A tryptophan, the only one in the chain, sits on a helix at the site examined here, on Dnd system-associated protein 4 from Alienimonas californiensis.

The target sequence, which may be one domain of the protein: MKDRVGIPEGYSDLMERLRRDDREGVFDTNQKTLMFAAAVGWATARDEVDLTEQVPSKTGDSIRLDIFRTADDLPFLDALAVDREDDLKVMSDERQPDRITLFEQYAAAGLAKMRHYCIEDNPDSLLDGLIRLMTDLDREAGGDLPGLDGVF

The starting design, a minibinder of 88 residues: MSEEEEEFEELLEENRELLEELLKEAKERGDEELRRFLVDALILQVMFSDLFEAVKERGEAENAEKFIELIKRSNERIKELQEEYESR

A model of the two together, with the target as the first chain:
């Protein structure tokens, strides 16, 4: 049974820069980086990805699901899955591989957006890039997303 | 830690707990529309929570104040939903 979350191939450099270990870093852990990325993917790319396909990742470049469980973050993965399938059965133990795969798909989509805002746009800082990303998400949502409508 | 940052952290923790309780009740009662809204709110709250630590530690006051205002509005919206749900 799949019990590890793969880091999407091609994004290890971006994730390393986003880690707080760097002076410009934003997130404490790769786990938090992937969760933020998955939320971005959920907000921006729900209709654009095939959420049943495996995301390519390098062998051994993954995070144990137990790390998410210990941090009480499994409800976030459940939320993404329930939102996508609109069916509580996706939360069953036998569907765990599907929930992880969906999370990875959303995270890969989100990392592509984050690369654009944080690297390609060449912002003053990585954090400034992410704040602009959130500002644009709020503008584009137009009141469809709770808590974002009109705040930025 | 400023008073505003402490207030925000307390508000975030309280609303996270209330949101999780309300989501559990919505799942048990089968209220699909409320559940979908609360799932969306939980996802957004994670995004805000993840960035808050960086905003706080970097000391960028303009971004910090803007980000705190965003979270306050989101938390007020969640509280309004909880009140509406409890009145049913």
């Amino acid at each position: 049974m799949k019990d590890r979350v793969g880091i999407p191939e091609g994004y290890s450099d971006l994730m390393e820069r986003l880690r707080r270990d760097d002076r410009e870093g934003v997130f404490d852990t790769n786990q938090k980086t992937l969760m933020f990325a998955a939320a971005v993917g959920w907000a921006t790319a729900r209709d654009e990805v095939d959420l049943t396909e495996q995301v390519p990742s390098k062998t051994g470049d993954s995070i144990r699901l137990d790390i998410f469980r210990t941090a009480d973050d499994l409800p976030f993965l459940d939320a993404l899955a329930v939102d996508r399938e609109d069916d509580l059965k996706v939360m069953s133990d036998e569907r765990q591989p599907d929930r992880i795969t969906l999370f990875e798909q959303y995270a890969a989509a989100g990392l592509a957006k984050m690369r654009h805002y944080c690297i390609e746009d060449n912002p003053d800082s990585l954090l400034d890039g992410l704040i602009r990303l959130m500002t644009d998400l709020d503008r584009e949502a137009g009141g469809d997303l709770p808590g974002l409508d009109g705040v930025f | 830690m400023s008073e505003e940052e402490e207030e925000f952290e307390e508000l975030l923790e309280e609303n996270r707990e209330l949101l999780e309780e309300l989501l559990k009740e919505a799942k048990e009662r089968g209220d699909e529309e409320l559940r979908r809204f609360l799932v969306d709110a939980l996802i957004l709250q994670v995004m805000f929570s993840d960035l808050f630590e960086a905003v706080k530690e970097r000391g960028e006051a303009e971004n910090a104040e803007k980000f705190i205002e965003l979270i306050k509005r989101s938390n007020e919206r969640i509280k309004e939903l909880q009140e509406e749900y409890e009145s049913r």

The structures are computer models, and every effect on binding is predicted from them rather than measured. Each step mutates the template, meaning the best design so far, and is compared with it. Mutations are always in the binder. The first template is the starting design, which has no reliable modelled placement on the target.

## Step 1: R73→E

R73→E, in binder helix 3, ranks lower than the template. The mutation turns a positive charge into a negative one, but neither version docks convincingly, so the result cannot be traced to a contact. R73 stays.

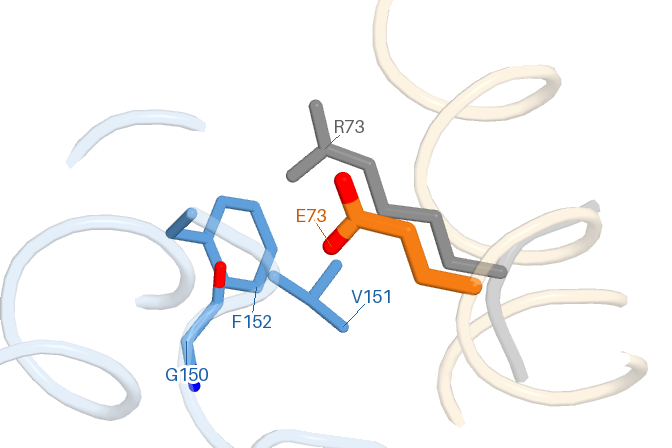
Binder R73→E with target G150, V151 and F152, showing the old side chain in gray, the new one in orange and the target's residues in blue. In every panel, a dashed line is a polar contact in that particular model; the discussion ignores those that don't recur across predictions.

## Step 2: D50→M and E60→L

Combining D50→M in helix 2 with E60→L in a loop gives a predicted loss. Two acids become hydrophobic, yet the binder's placement remains uncertain and neither mutation can be singled out. Both are dropped.

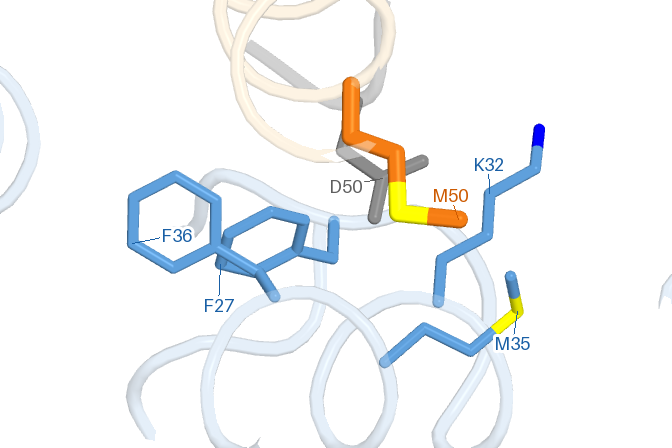
Binder D50→M with target F27, K32, M35 and F36.

## Step 3: A54→I and K66→E

With A54→I in helix 2 and K66→E in helix 3, the modelled interaction gets weaker. One adds branched bulk and the other reverses a charge, with no dependable interface to show which matters. The template is unchanged.

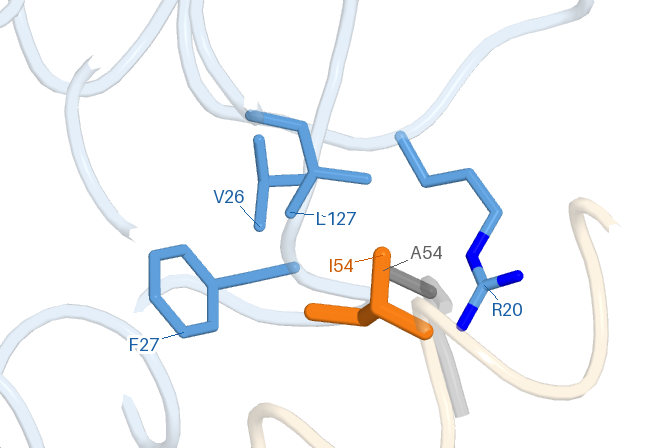
Binder A54→I with target R20, V26, F27 and L127.

## Step 4: L44→M and A54→M

The pair L44→M and A54→M, both in helix 2, is computed to be unfavorable. Methionine is flexible and can adapt to uneven hydrophobic surfaces, but the model still finds no settled way to bind. Neither mutation is kept.

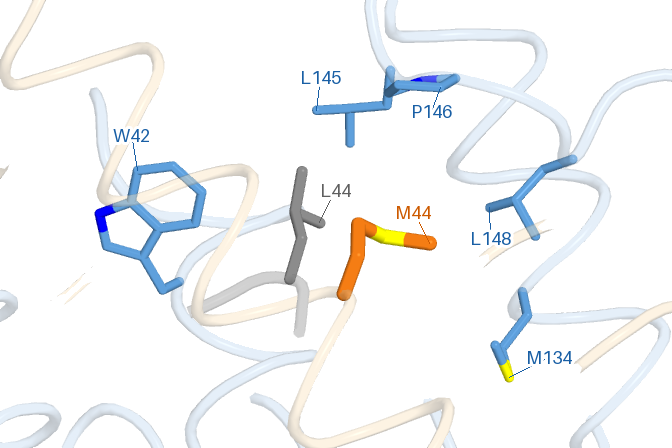
Binder L44→M with target W42, M134, L145, P146 and L148.

## Step 5: R73→L

R73→L brings a predicted loss. An acid and a hydrophobic residue have now each fared worse here, which suggests that something about arginine is useful, although the docking is too uncertain to say what. R73 is retained.

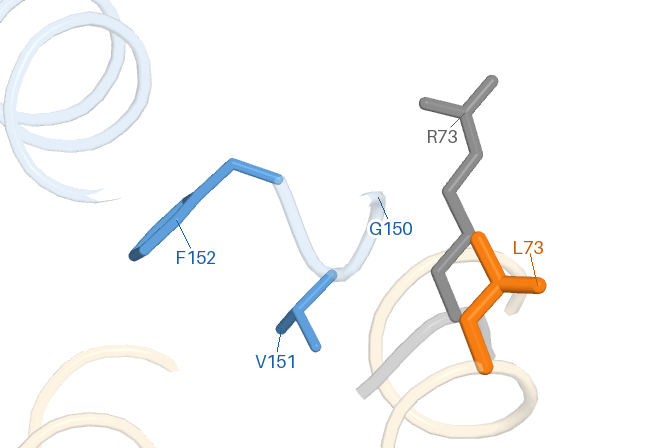
Binder R73→L with target G150, V151 and F152.

## Step 6: V46→A

Trimming helix 2 with V46→A weakens the modelled interaction. Alanine suits helices but offers less hydrophobic surface than valine. That may be the cost, though neither model supplies trustworthy contacts. V46 remains.

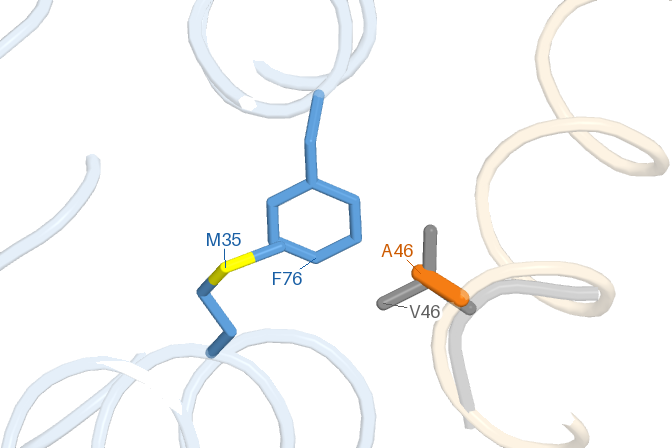
Binder V46→A with target M35 and F76.

## Step 7: D50→N and E57→V

D50→N together with E57→V ranks lower. Helix 2 sheds two negative charges, one for an amide and one for a branched hydrophobic group, and its position against the target is still unresolved. The pair is set aside.

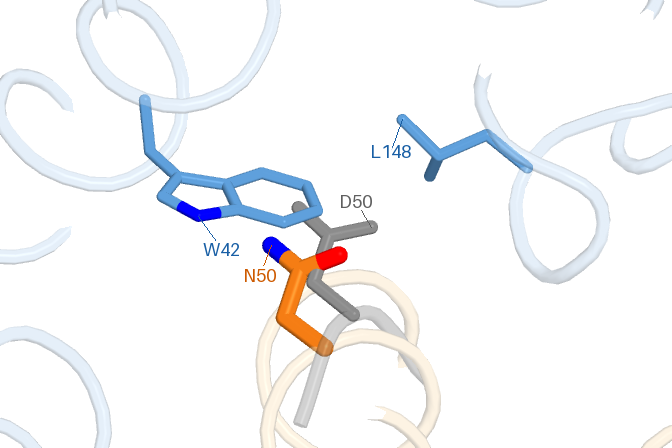
Binder D50→N with target W42 and L148, with the old binder superimposed on the new pose.

## Step 8: F48→Y and A54→L

A predicted loss follows from F48→Y and A54→L, both in helix 2, and no reliable interface is available to explain it. Every larger residue tried at 54 has been part of a lower-ranking design, but always alongside another mutation, so crowding is only a possibility. F48 and A54 stay.

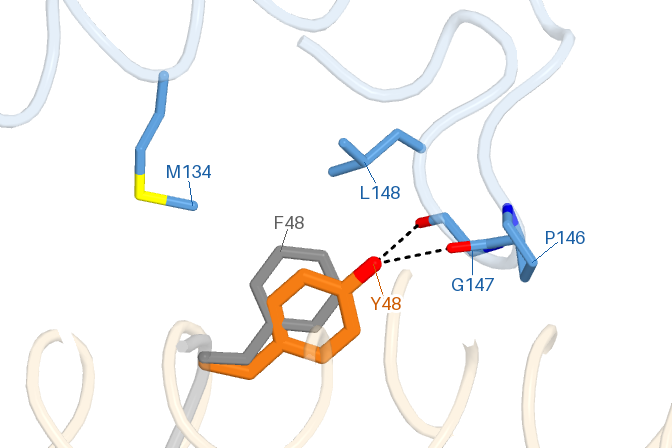
Binder F48→Y with target M134, P146, G147 and L148.

## Step 9: K27→A and E69→K

K27→A in helix 1 and E69→K in helix 3 leave the ranking essentially level. One removes a positive charge and the other introduces one, and the binder still lacks a well-defined placement. The starting design remains the template.

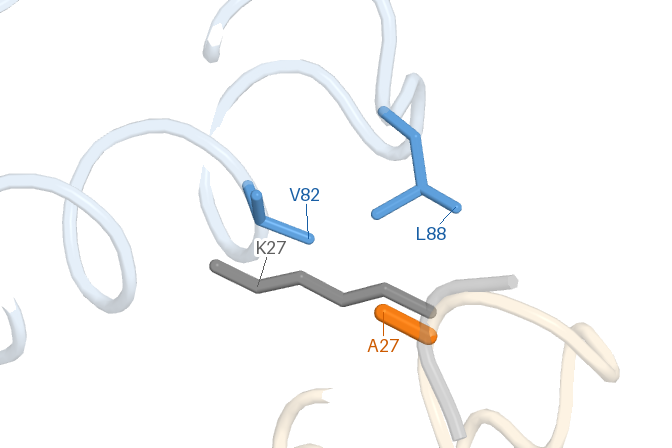
Binder K27→A with target V82 and L88, with the old binder superimposed on the new pose.

## Step 10: D40→R and E57→D

D40→R and E57→D, both in helix 2, produce a large predicted gain. The binder now takes up a well-defined position. Its R40 lies against target W42 and forms a salt bridge with target D83, despite the like charge of target R46 nearby. Further along the helix, binder D57 forms a salt bridge with target R20.

Arginine plausibly suits position 40 because its long side chain can rest on an aromatic ring while its tip pairs with an acid. An aspartate in the same place would be expected to repel D83. The mutations arrive together, however, so the credit belongs to the pair. This design becomes the template.

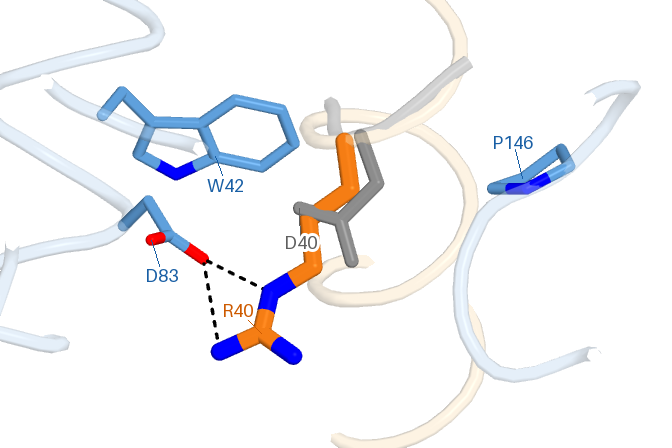
Binder D40→R with target W42, D83 and P146.

## Step 11: E60→K and E69→D

E60→K in the loop with E69→D in helix 3 is computed to be unfavorable. Binder E60 sits near the like-charged target D128, and lysine turns that encounter into a salt bridge. At 69, though, glutamate rests on target V151, whereas the shorter aspartate makes no lasting contact.

Binder L44 also parts from target L145, binder K66 parts from target F152, and binder R73 loses its hydrogen bond to the backbone of target D149. A looser hold on the target's C-terminal tail seems to outweigh the new charge pair. Neither mutation is carried forward.

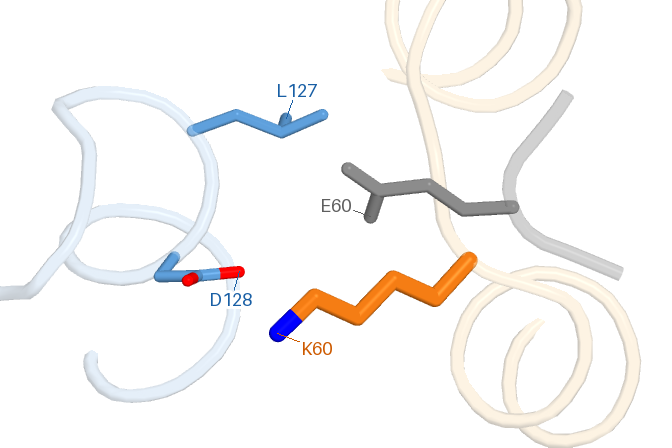
Binder E60→K with target L127 and D128.

## Step 12: I43→S and D57→E

I43→S and D57→E, both in helix 2, make no appreciable difference to the ranking. Binder I43 touches target A39, W42, F76, A79 and L80, and the small, polar serine keeps only A39. Glutamate at 57 preserves the salt bridge with target R20, so either acid can reach it.

Binder R36 gains contact with target W42, while binder L44, M47 and L70 lose target L145, L137 and F152, respectively. The contacts do not explain why so much lost packing costs so little. The template keeps I43 and D57.

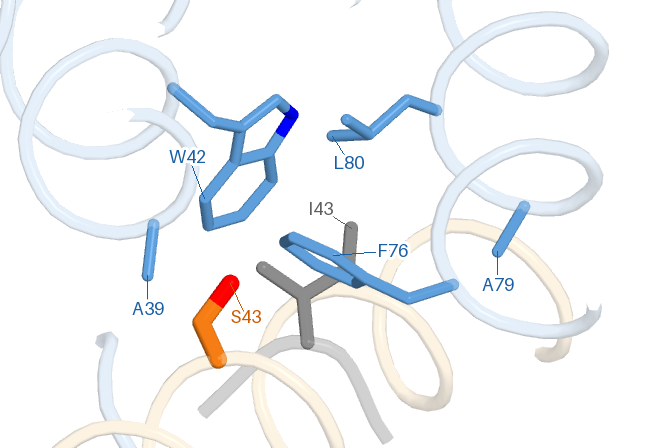
Binder I43→S with target A39, W42, F76, A79 and L80.

## Step 13: E32→R and L42→F

With E32→R and L42→F in helix 2, the modelled interaction gets much stronger. Binder E32 lies close to another acid, target D86. Arginine replaces that likely repulsion with a salt bridge and a hydrogen bond to the D86 backbone.

Binder L42 only grazes target P75 and A79, whereas phenylalanine sits firmly against both and reaches target F76. The broad ring probably covers this hydrophobic patch better. Either mutation or both could account for the gain, which comes even though binder V46 loses contact with target M35. Both enter the template.

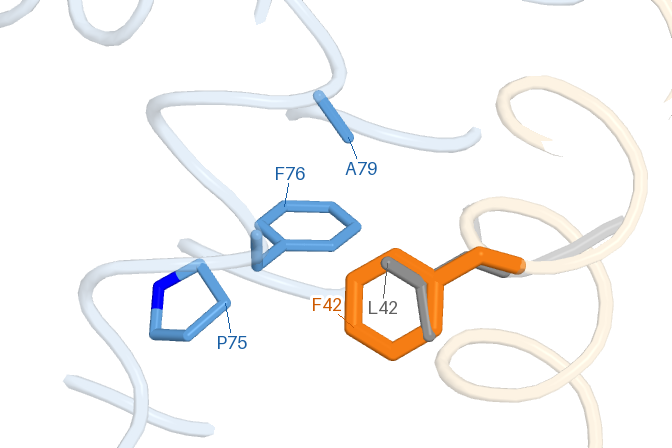
Binder L42→F with target P75, F76 and A79.

## Step 14: R58→L

R58→L, in helix 2, ranks lower. The arginine lies against target L127 and donates a hydrogen bond to the backbone of target G25. Leucine maintains the packing, but its side chain cannot form hydrogen bonds. In helix 3, binder K66 and F67 also lose target F152, and binder L70 loses target L148. R58 may therefore help position the binder as a whole, and it stays.

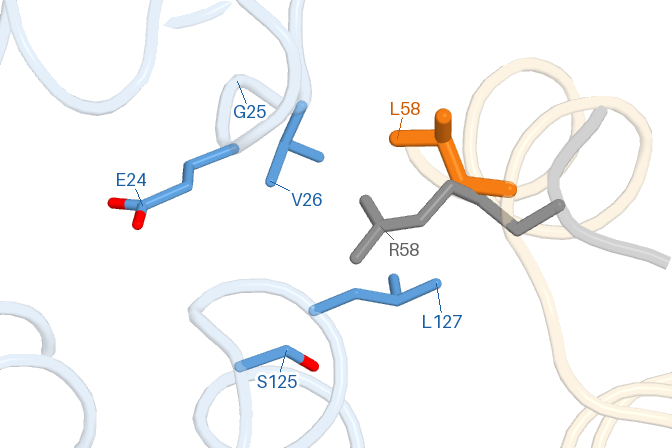
Binder R58→L with target E24, G25, V26, S125 and L127.

## Step 15: R58→I

R58→I makes the modelled interaction weaker. Like leucine, isoleucine keeps target L127 but gives up the hydrogen bond to target G25, and the same helix 3 contacts disappear. Two differently shaped hydrophobic residues behave alike, which points to the missing polar tip as the likely cause. The template is unchanged.

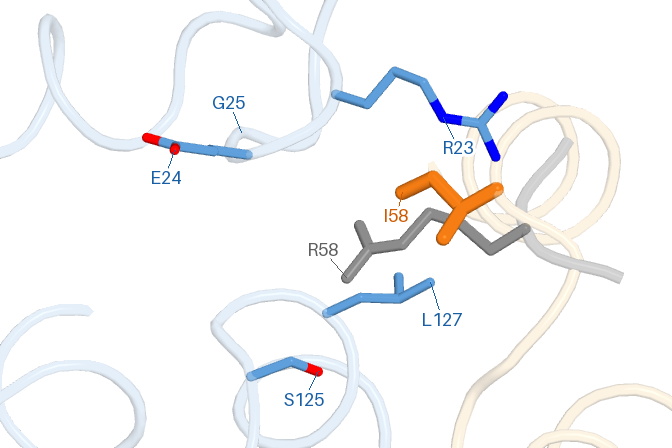
Binder R58→I with target R23, E24, G25, S125 and L127.

## Step 16: L23→G

L23→G, in helix 1, is computed to be favorable. Neither residue makes a persistent contact with the target, and the only contact change is that binder L70 loses target L148. The interface does not explain the result, and since glycine usually destabilizes helices, it is a poor basis for a general rule. G23 joins the template.

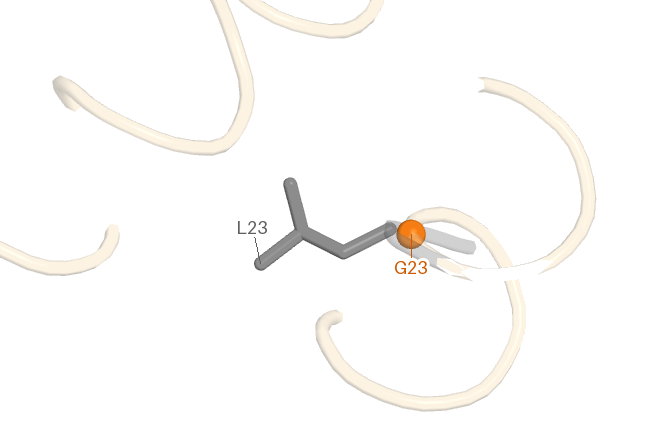
Binder L23→G, with no target residue near enough to be drawn.

## Step 17: D50→L and E69→M

D50→L in helix 2 and E69→M in helix 3 yield a predicted gain. Binder D50 only brushes target F27, K32, M35 and F36, while leucine settles against K32, M35 and F36. Methionine at 69 keeps the contact with target V151 without bringing a charge to it.

Elsewhere, binder R58 gains a hydrogen bond to the backbone of target R23. Binder S74 gains one to the backbone of target P146, which binder R77 now also touches, while binder F67 loses target F152.

Both new side chains seem better matched to largely hydrophobic surroundings, but neither is tested alone. D50→M was part of a predicted loss in step 2, with a different partner and an unsettled template, so hydrophobicity at 50 is no guarantee. Both mutations are kept.

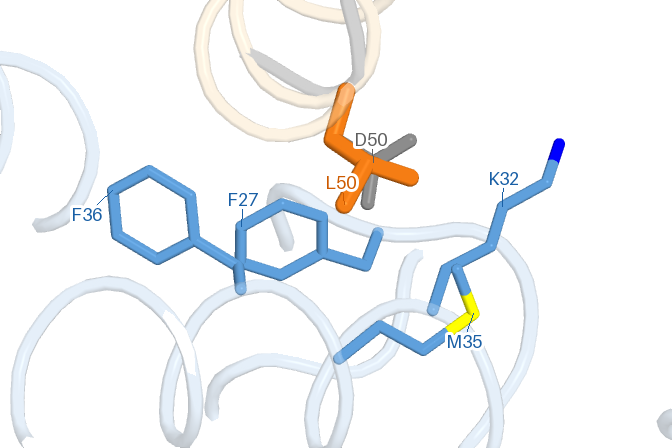
Binder D50→L with target F27, K32, M35 and F36.

## The resulting design

The best design overall comes from step 17 and carries L23→G, E32→R, D40→R, L42→F, D50→L, E57→D and E69→M. It ranks far higher than the start, and its interface is predicted with confidence.

Its sequence: MSEEEEEFEELLEENRELLEELGKEAKERGDRELRRFLVRAFILQVMFSLLFEAVKDRGEAENAEKFIMLIKRSNERIKELQEEYESR

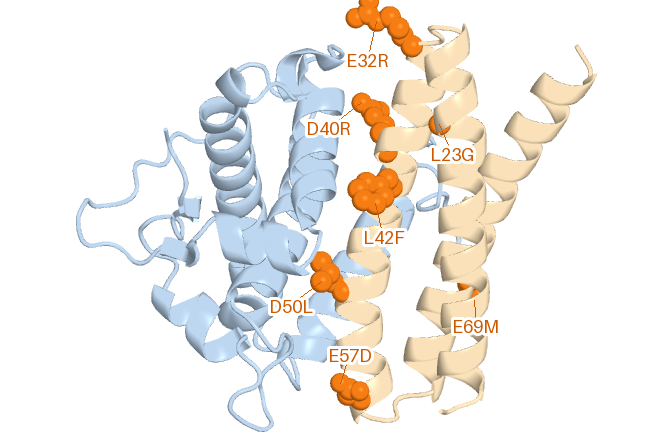
The whole final complex, with the target in pale blue, the binder in pale orange and the side chains that differ from the start as orange spheres.

## What this target wants

The predictions favor a long hydrophobic face on binder helix 2. An aromatic ring at binder position 42 covers target P75, F76 and A79. Binder I43 and L44 meet target W42, and binder M47, F48, L50 and L51 spread over the surface around target F36 and M134. Not every contact appears essential, since a design with serine at 43 holds its rank.

Around that face, the models favor arginines. Binder R32 and R35 pair with target D86, and binder R40 pairs with target D83 beside W42. Binder R58, the best supported by single mutations, hydrogen-bonds to the backbone of target R23, E24 and G25. Helix 3 holds the target's tail, with hydrophobic binder M69 and L70 against target V151, and binder R73 and R77 paired with target D149.

The predictions argue against acids facing target D83 and D86, a purely hydrophobic residue at binder position 58, replacing binder R73 with glutamate or leucine, and shrinking binder V46 to alanine, though the last two findings come from uncertain placements. They also caution against gaining a salt bridge while losing packing on the target's tail.